# Editing a minibinder against an Actinomadura harenae NUDIX domain-containing protein

Target sequence: MVVQRSARGLLVQEGKLVLIKRTRPGRSPYFVAPGGKVEDSDPSVAAALRREVREELGGTIGIPTQVLLITDVLGIGSEGVRRLGVQHFFAAALLGYDLSARAGREFTRPHPPPPRTNEKVHQHQDPDELAAVDLKPPRLAGYLAANLTAVTAEATRAGSARHDERMLR

Starting binder: MDEFSEEEIEKLQKSIKEEVSKMKKEGKSLDEINEYIIKAVMKAYEKYPKSKGKEFTVYLNPN

This is the structural model for those sequences.
């Protein structure tokens, strides 16, 4: 069995959790945390999260703190070897983002055939609004239902860890 | 012994949660805790070599 790691961000900006809305043909819309697979060139799981946030949002984050680990068998890969998916979830401040500055967006150009693979950034103002959305995976939704306030506090604390400087990061 | 029973899944998840709580109190690093969880899950799958698996969730912070 081989391990495949992913880094996901529970990113908070101005007290709001930042999610990506996905729309696919034949399915109702759903939401996911920003992130993706850890690559061999990433020096750490946290570095992979910073790279993914830059690529997906054109964004930067504060100090990430891992708050959750989800494992799942992703199926049987080539040669009959099972892959164990390991998703690391980090609470972090989103310090800023710019969708026009996303790295690698040229590989995915907006175009009529794929309007159905639309991904849009959404912010949620409080925990009650979050309960109204279809958040994947379901175990993340269960975790946040119980812990969103603490996750938000942790993300905000890490993002404001400068003691007296207005210049930071 | 083809798949995990629901009882076995709950027992494993409870065991991992208890050990992680102990490791946190002992001041173990996040990397040590992550490594423990991954190894424990992989070891459990050795008992069920054909299993497609189940999700395991470990809360690291908070709770």

All structures and outcomes here come from computational prediction rather than laboratory measurement.

## Step 1: Q13R/E55R

Problem: Binder Gln13, in the first helix, grazes target Arg139, while the binder's loop residue Glu55 forms a salt bridge with it and lies near target Asp72. How do two arginines compare with the starting design, our first reference?

Solution: They are predicted to impair binding. Arg55 pairs with Asp72, but both new positive charges sit near Arg139, which probably repels them.

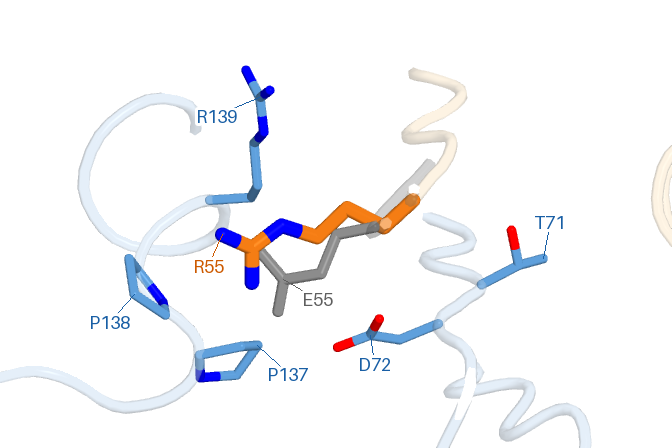
E55R near target Asp72 and Arg139, with the old side chain gray, the new one orange and target residues blue. The close-ups each come from a single predicted structure, whose polar contacts are dashed; the text goes by what most predictions agree on, which may be fewer bonds.

## Step 2: M42Y/S51E

Problem: Binder Met42, in the second helix, rests against target Met1 and Val3, and the binder's loop residue Ser51 makes a backbone hydrogen bond to target Arg82. What do tyrosine and glutamate do here?

Solution: Predicted affinity decreases. Tyr42 keeps only Met1, Glu51 loses the Arg82 bond, and binder Asn61 leaves target Val67 and Tyr143. A rigid ring may fit less well than flexible methionine.

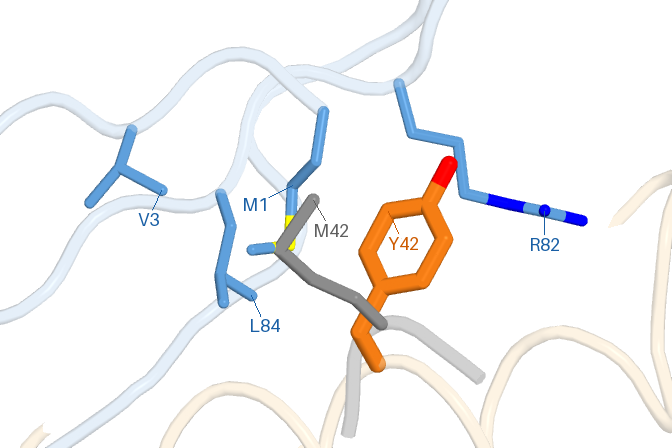
M42Y beside target Met1 and Val3.

## Step 3: L30M/E55Q/F56I

Problem: Binder Leu30, in the second helix, touches target Gln66. Binder Glu55 lies between target Asp72 and Arg139, and neighboring strand residue Phe56 pairs its backbone with target Thr71. What follows from changing all three?

Solution: The trio is predicted to improve binding and becomes the reference. Met30 and Ile56 preserve the old contacts, while Gln55 adds target Ile70 and a hydrogen bond to the Arg139 backbone. A neutral amide may suit a site flanked by opposite charges, though its contribution is not isolated.

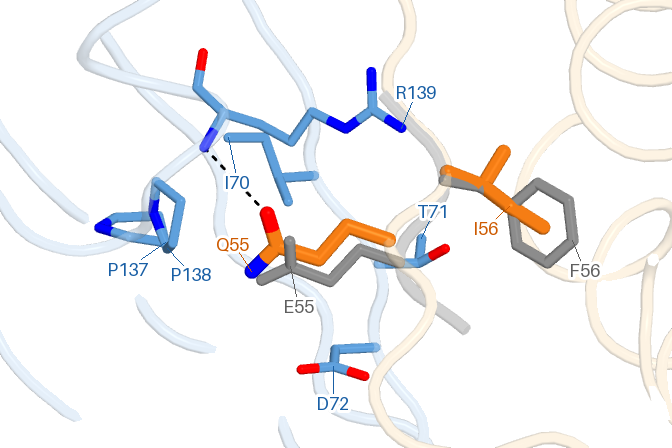
E55Q/F56I with target Ile70, Thr71, Asp72 and Arg139.

## Step 4: N34D/I37F

Problem: On the binder's second helix, Asn34 hydrogen-bonds to target Gln66 and touches His88, while Ile37 skims target Leu69. How do an acid and an aromatic ring fare?

Solution: They are predicted to diminish binding. Asp34 gains a salt bridge with target Arg5 and a hydrogen bond to His88, and Phe37 meets target Leu69 and Thr71. Losing the Gln66 bond may outweigh these gains.

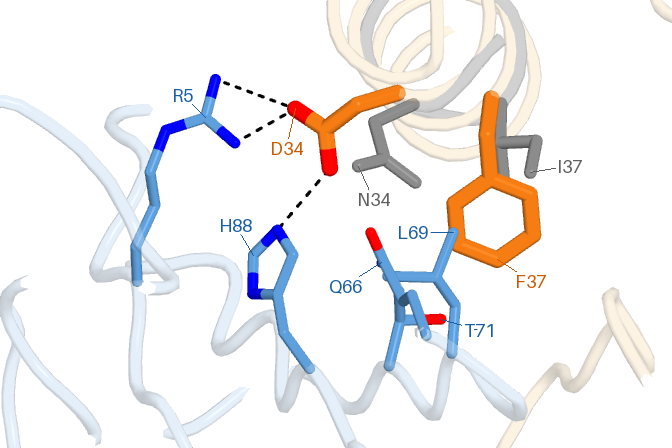
N34D/I37F among target Arg5, Gln66, Leu69, Thr71 and His88.

## Step 5: E6L/M30F/L60M

Problem: Binder Glu6, in the first helix, brushes target Arg139, and binder Met30 touches target Gln66. Just past the binder's strand, Leu60 lies against target Gln66, Val67 and Leu68. What happens with three hydrophobic replacements?

Solution: Predicted affinity decreases. Phe30 adds target Thr65, but Leu6 has no lasting contact and Met60 gives up Leu68. Removing an acid near Arg139 may contribute.

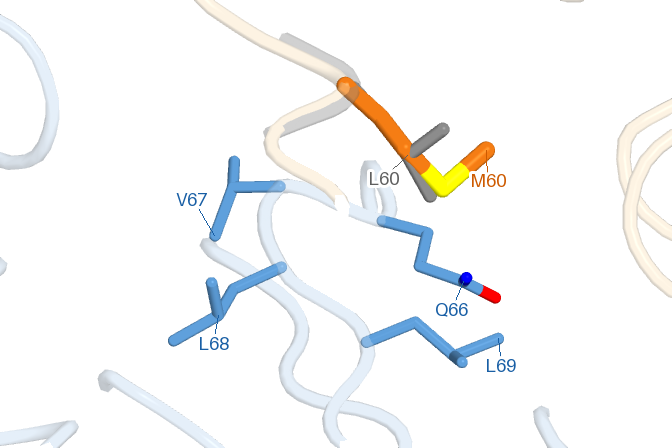
L60M alongside target Gln66, Val67 and Leu68.

## Step 6: I38E/Y45F/L60W

Problem: In the binder's second helix, Ile38 touches target Val86, and Tyr45 covers target Met1, Val73 and Leu84. Binder Leu60 meets target Gln66 through Leu68. What is the effect of these substitutions?

Solution: Together they are predicted to impair binding. Glu38 forms a salt bridge with target Arg5, but Phe45 loses Met1 and Leu84, and Trp60 trades Gln66 for target Leu69. Reduced packing at position 45 and a charge beside nonpolar Val86 are plausible costs.

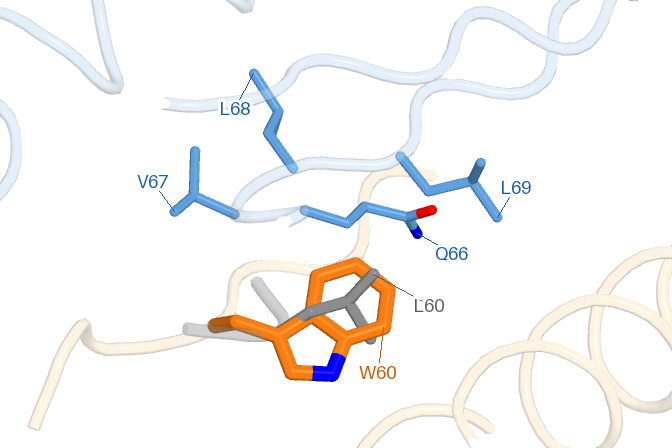
L60W against target Val67, Leu68 and Leu69.

## Step 7: Y59P/L60I

Problem: Binder strand residue Tyr59 leans on target Leu68 and Tyr143. Binder Leu60 pairs its backbone with target Val67 and packs around it. How do proline and isoleucine compare?

Solution: Predicted affinity increases, and this pair enters the reference. Pro59 keeps only Tyr143, and Ile60 only the backbone pairing. Contacts do not explain the gain, though these conformationally restricted residues may steady the strand's end.

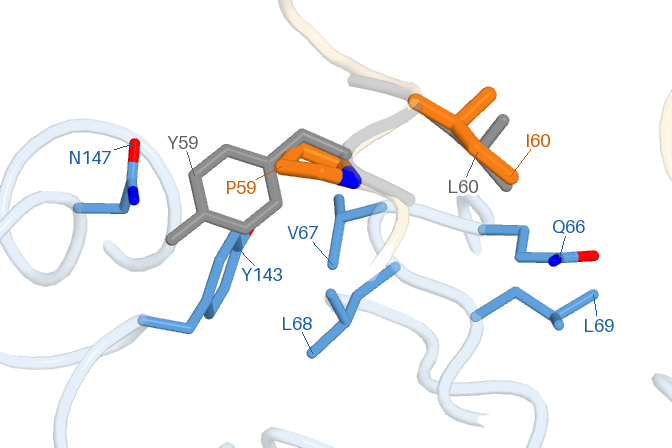
Y59P/L60I near target Val67, Leu68 and Tyr143.

## Step 8: V41L/Y45Q/P62M

Problem: Binder helix residue Val41 touches target Thr71 and Leu84, and binder Tyr45 touches target Met1, Val73 and Arg82. Near the binder's end, Pro62 grazes target Val67, Ala150 and Glu154. What does this combination do?

Solution: It is predicted to diminish binding. Met62 packs more fully and Gln45 bonds to the target Arg83 backbone, but Leu41 loses Leu84 and binder Asn61 leaves target Thr65 through Val67. Glutamine may be a poor substitute for tyrosine's broad ring.

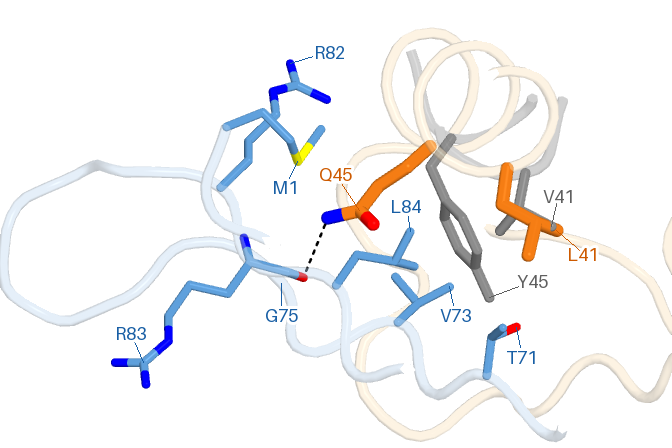
V41L/Y45Q with target Met1, Thr71, Val73, Arg83 and Leu84.

## Step 9: P49M/I60F

Problem: The binder's loop residue Pro49 makes a backbone hydrogen bond to target Arg82, and binder Ile60 pairs with target Val67. How do larger side chains fare?

Solution: Predicted affinity decreases. Phe60 adds packing on target Gln66 through Leu68, yet Met49 loses the Arg82 bond. A loosened loop or excess bulk at position 60 could be responsible.

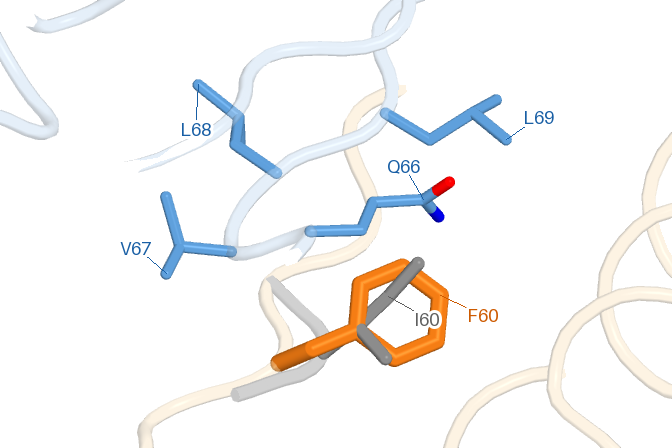
I60F beside target Gln66, Val67 and Leu68.

## Step 10: I38V/P59D

Problem: Binder Ile38 rests on target Val86, and binder Pro59 on target Tyr143. What changes with valine and aspartate?

Solution: Predicted affinity is about the same, so the reference stays. Both replacements keep their partners, suggesting that valine suffices at 38 and that proline is not essential at 59.

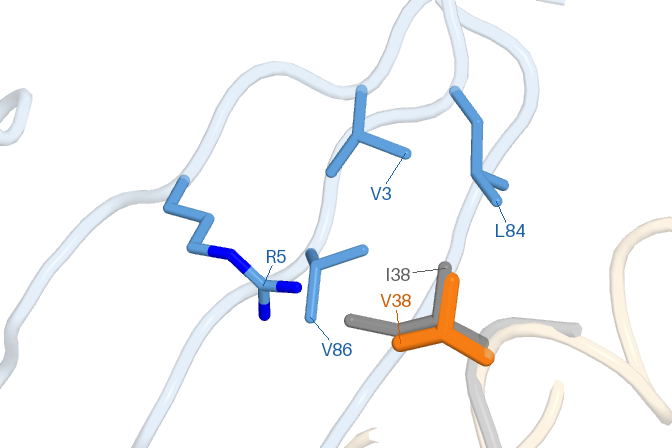
I38V next to target Val86.

## Step 11: Q55D/I56A

Problem: Binder Gln55 hydrogen-bonds to target Asp72 and the Arg139 backbone, while binder Ile56 pairs with target Thr71. What comes of shortening both side chains?

Solution: This is predicted to impair binding greatly. Asp55 loses both hydrogen bonds and forms a salt bridge with Arg139, while binder Glu6 loses its own. Ala56 keeps the pairing. Aspartate may be too short for the old bonds, and alanine may support the strand less well.

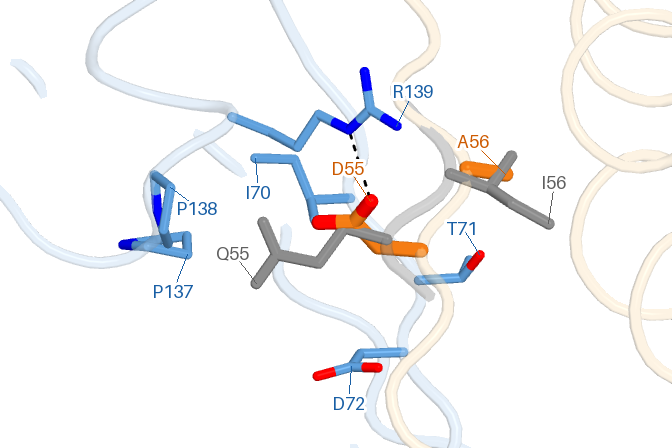
Q55D/I56A near target Thr71, Asp72 and Arg139.

## Step 12: K52D/T57A

Problem: The binder's loop residue Lys52 has no lasting target contact, and its strand residue Thr57 skims target Leu68 through Ile70 and Arg139. What do aspartate and alanine bring?

Solution: They are predicted to boost binding and are carried into the reference. Asp52 only brushes target Val73, but Ala57 settles against Arg139, and binder Ser51 and Gln55 gain hydrogen bonds to target Arg82 and Arg139, respectively. A smaller residue at 57 may allow a closer fit, or the charge reversal may suit these arginines.

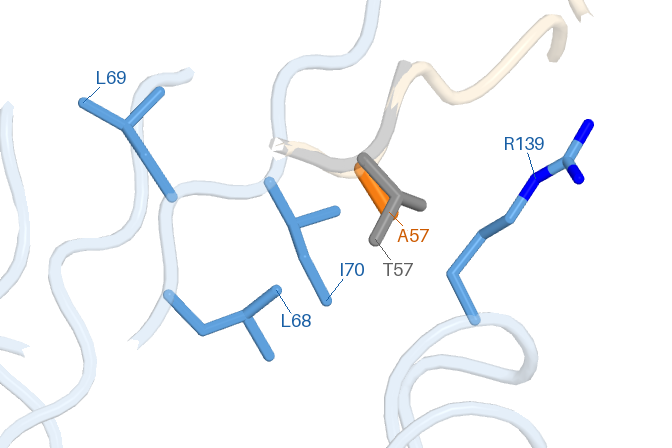
T57A near target Ile70 and Arg139.

## Step 13: M30Q/N34Q/Y45Q

Problem: Binder Met30 and Asn34 both engage target Gln66, with Asn34 also touching Leu69 and His88. Binder Tyr45 hydrogen-bonds to target Thr71 and covers Met1, Val73 and Leu84. What if all become glutamine?

Solution: Predicted affinity decreases sharply. Gln30 hardly reaches Gln66, Gln34 has just a hydrogen bond to His88, and Gln45 loses Thr71 and Leu84. Weakening both ends of the helix's contact face probably accounts for the drop.

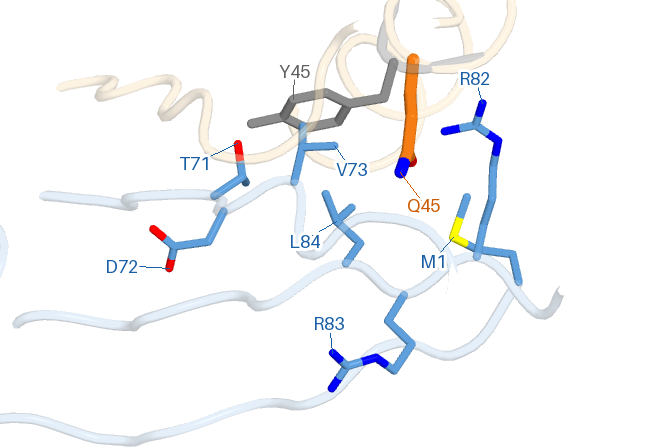
Y45Q among target Met1, Thr71, Val73 and Leu84.

## Step 14: S21D/I60L

Problem: Binder Ser21, in the first helix, makes no lasting target contact, and binder Ile60 pairs with target Val67. How do aspartate and a return to leucine compare?

Solution: Predicted binding barely changes, and the reference stands. Asp21 stays off the interface. Leu60 packs against target Gln66 through Leu68, while binder Asn61 trades target Thr65 and Gln66 for Tyr143, so the shifts may cancel.

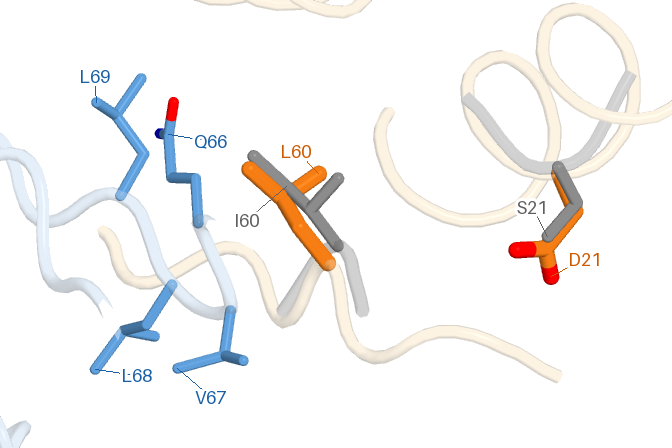
I60L/S21D, with target Gln66 through Leu69.

## Step 15: Q13E/Q55E

Problem: Binder Gln13 grazes target Arg139, and binder Gln55 bonds to Arg139 while touching target Ile70 and Asp72. What do two glutamates do?

Solution: Predicted affinity holds roughly level, and neither is kept. Glu13 gains a salt bridge with Arg139 as binder Glu6 loses one. Glu55 retains the hydrogen bonds despite nearby Asp72, suggesting that length matters more here than neutrality.

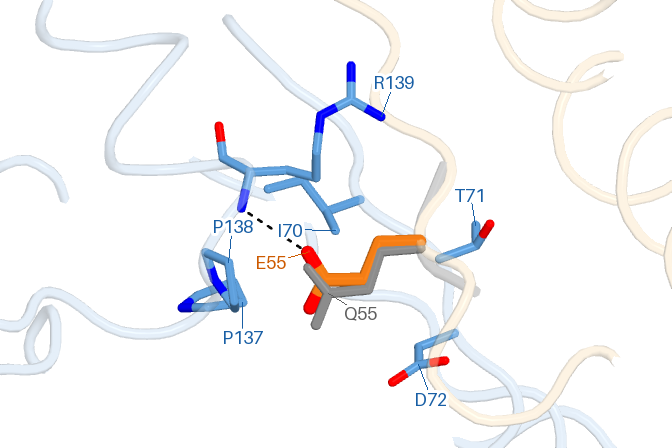
Q55E with target Ile70, Asp72 and Arg139.

## Step 16: M30L/Y45R

Problem: Binder Met30 touches target Gln66, and binder Tyr45 combines broad packing with hydrogen bonds to target Thr71. What happens with leucine and arginine?

Solution: Predicted binding is essentially unchanged, leaving the reference in place. Leu30 keeps Gln66. Arg45 bonds to the Thr71 backbone and lies against target Asp72, Val73 and Leu84, so its long side chain seems to reproduce much of tyrosine's role.

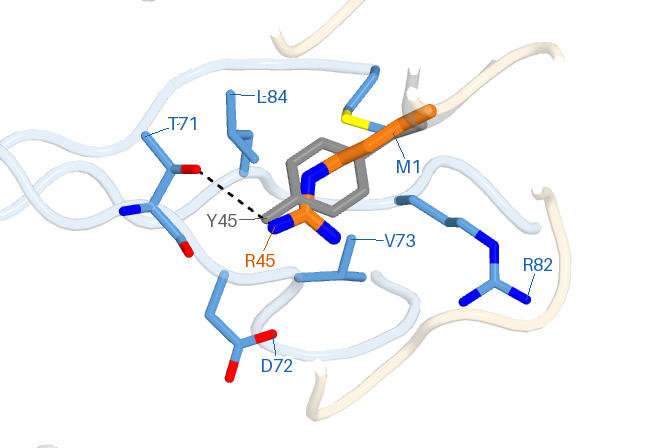
Y45R against target Thr71, Asp72, Val73 and Leu84.

## Step 17: E18K/V41A/I60L

Problem: Binder Glu18, in the first helix, has no steady target partner. Binder Val41 touches target Thr71, and binder Ile60 pairs with target Val67. How does this trio fare?

Solution: Predicted affinity stays about level, and the reference is retained. Lys18 remains unengaged, Ala41 still touches Thr71, and Leu60 adds packing on target Gln66 and Val67. Position 41 apparently needs little bulk.

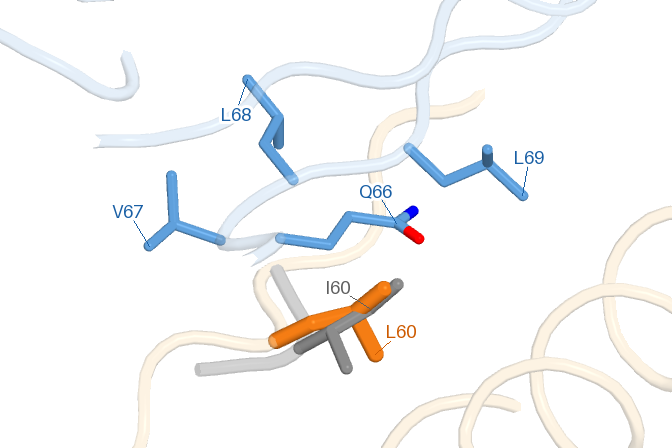
I60L near target Gln66 and Val67.

## Step 18: M30L/I56D/N61S

Problem: Binder Met30 touches target Gln66, and binder Ile56 pairs with target Thr71. Binder Asn61 contacts target Thr65 and Val67 and bonds to the Gln66 backbone. What follows from these replacements?

Solution: They are predicted to diminish binding. Leu30 and Asp56 keep their partners, but Ser61 has no lasting contact, and binder Tyr45 loses its bonds to Thr71. Leucine was tolerated at 30 before, so the cost probably lies with strand-disfavoring aspartate or the shorter serine.

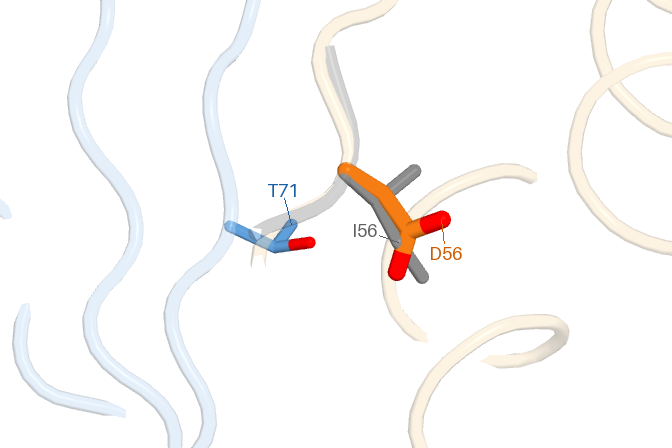
I56D beside target Thr71.

## What this target wants from a binder

The best design comes from step 12 and carries L30M/K52D/E55Q/F56I/T57A/Y59P/L60I. Relative to the start, these edits are predicted to improve binding greatly, with a confidently modelled interface.

Final binder: MDEFSEEEIEKLQKSIKEEVSKMKKEGKSMDEINEYIIKAVMKAYEKYPKSDGKQIAVPINPN

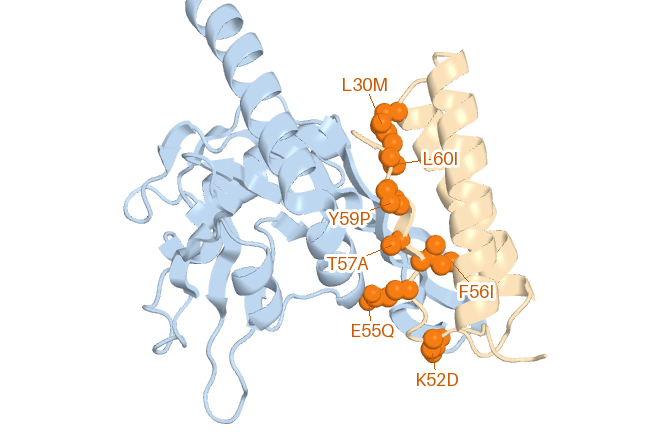
The final complex, with the target pale blue, the binder pale orange and the changed side chains as orange spheres.

Because edits came in groups, preferences at single positions are inferences. The predictions favor a binder strand whose positions 56, 58 and 60 pair backbones with target Thr71, Leu69 and Val67. They favor a large hydrophobic residue at 56, alanine at 57, isoleucine or leucine at 60, and asparagine at 61. Near target Arg139, glutamine or glutamate suits binder position 55, with an acid on the first helix supplying a salt bridge.

On the binder's second helix, the predictions favor methionine or leucine at 30 and asparagine at 34 against target Gln66, compact nonpolar residues at 38 and 41, and methionine at 42. Position 45 suits tyrosine or arginine, both long enough to pack on target Val73 and Leu84 while hydrogen-bonding to Thr71.

The predictions argue against positive charges near target Arg139, small residues at binder positions 55 and 56, glutamine at 45, and aromatic bulk at 60. Extra contacts or a new salt bridge are not enough in themselves to raise predicted affinity.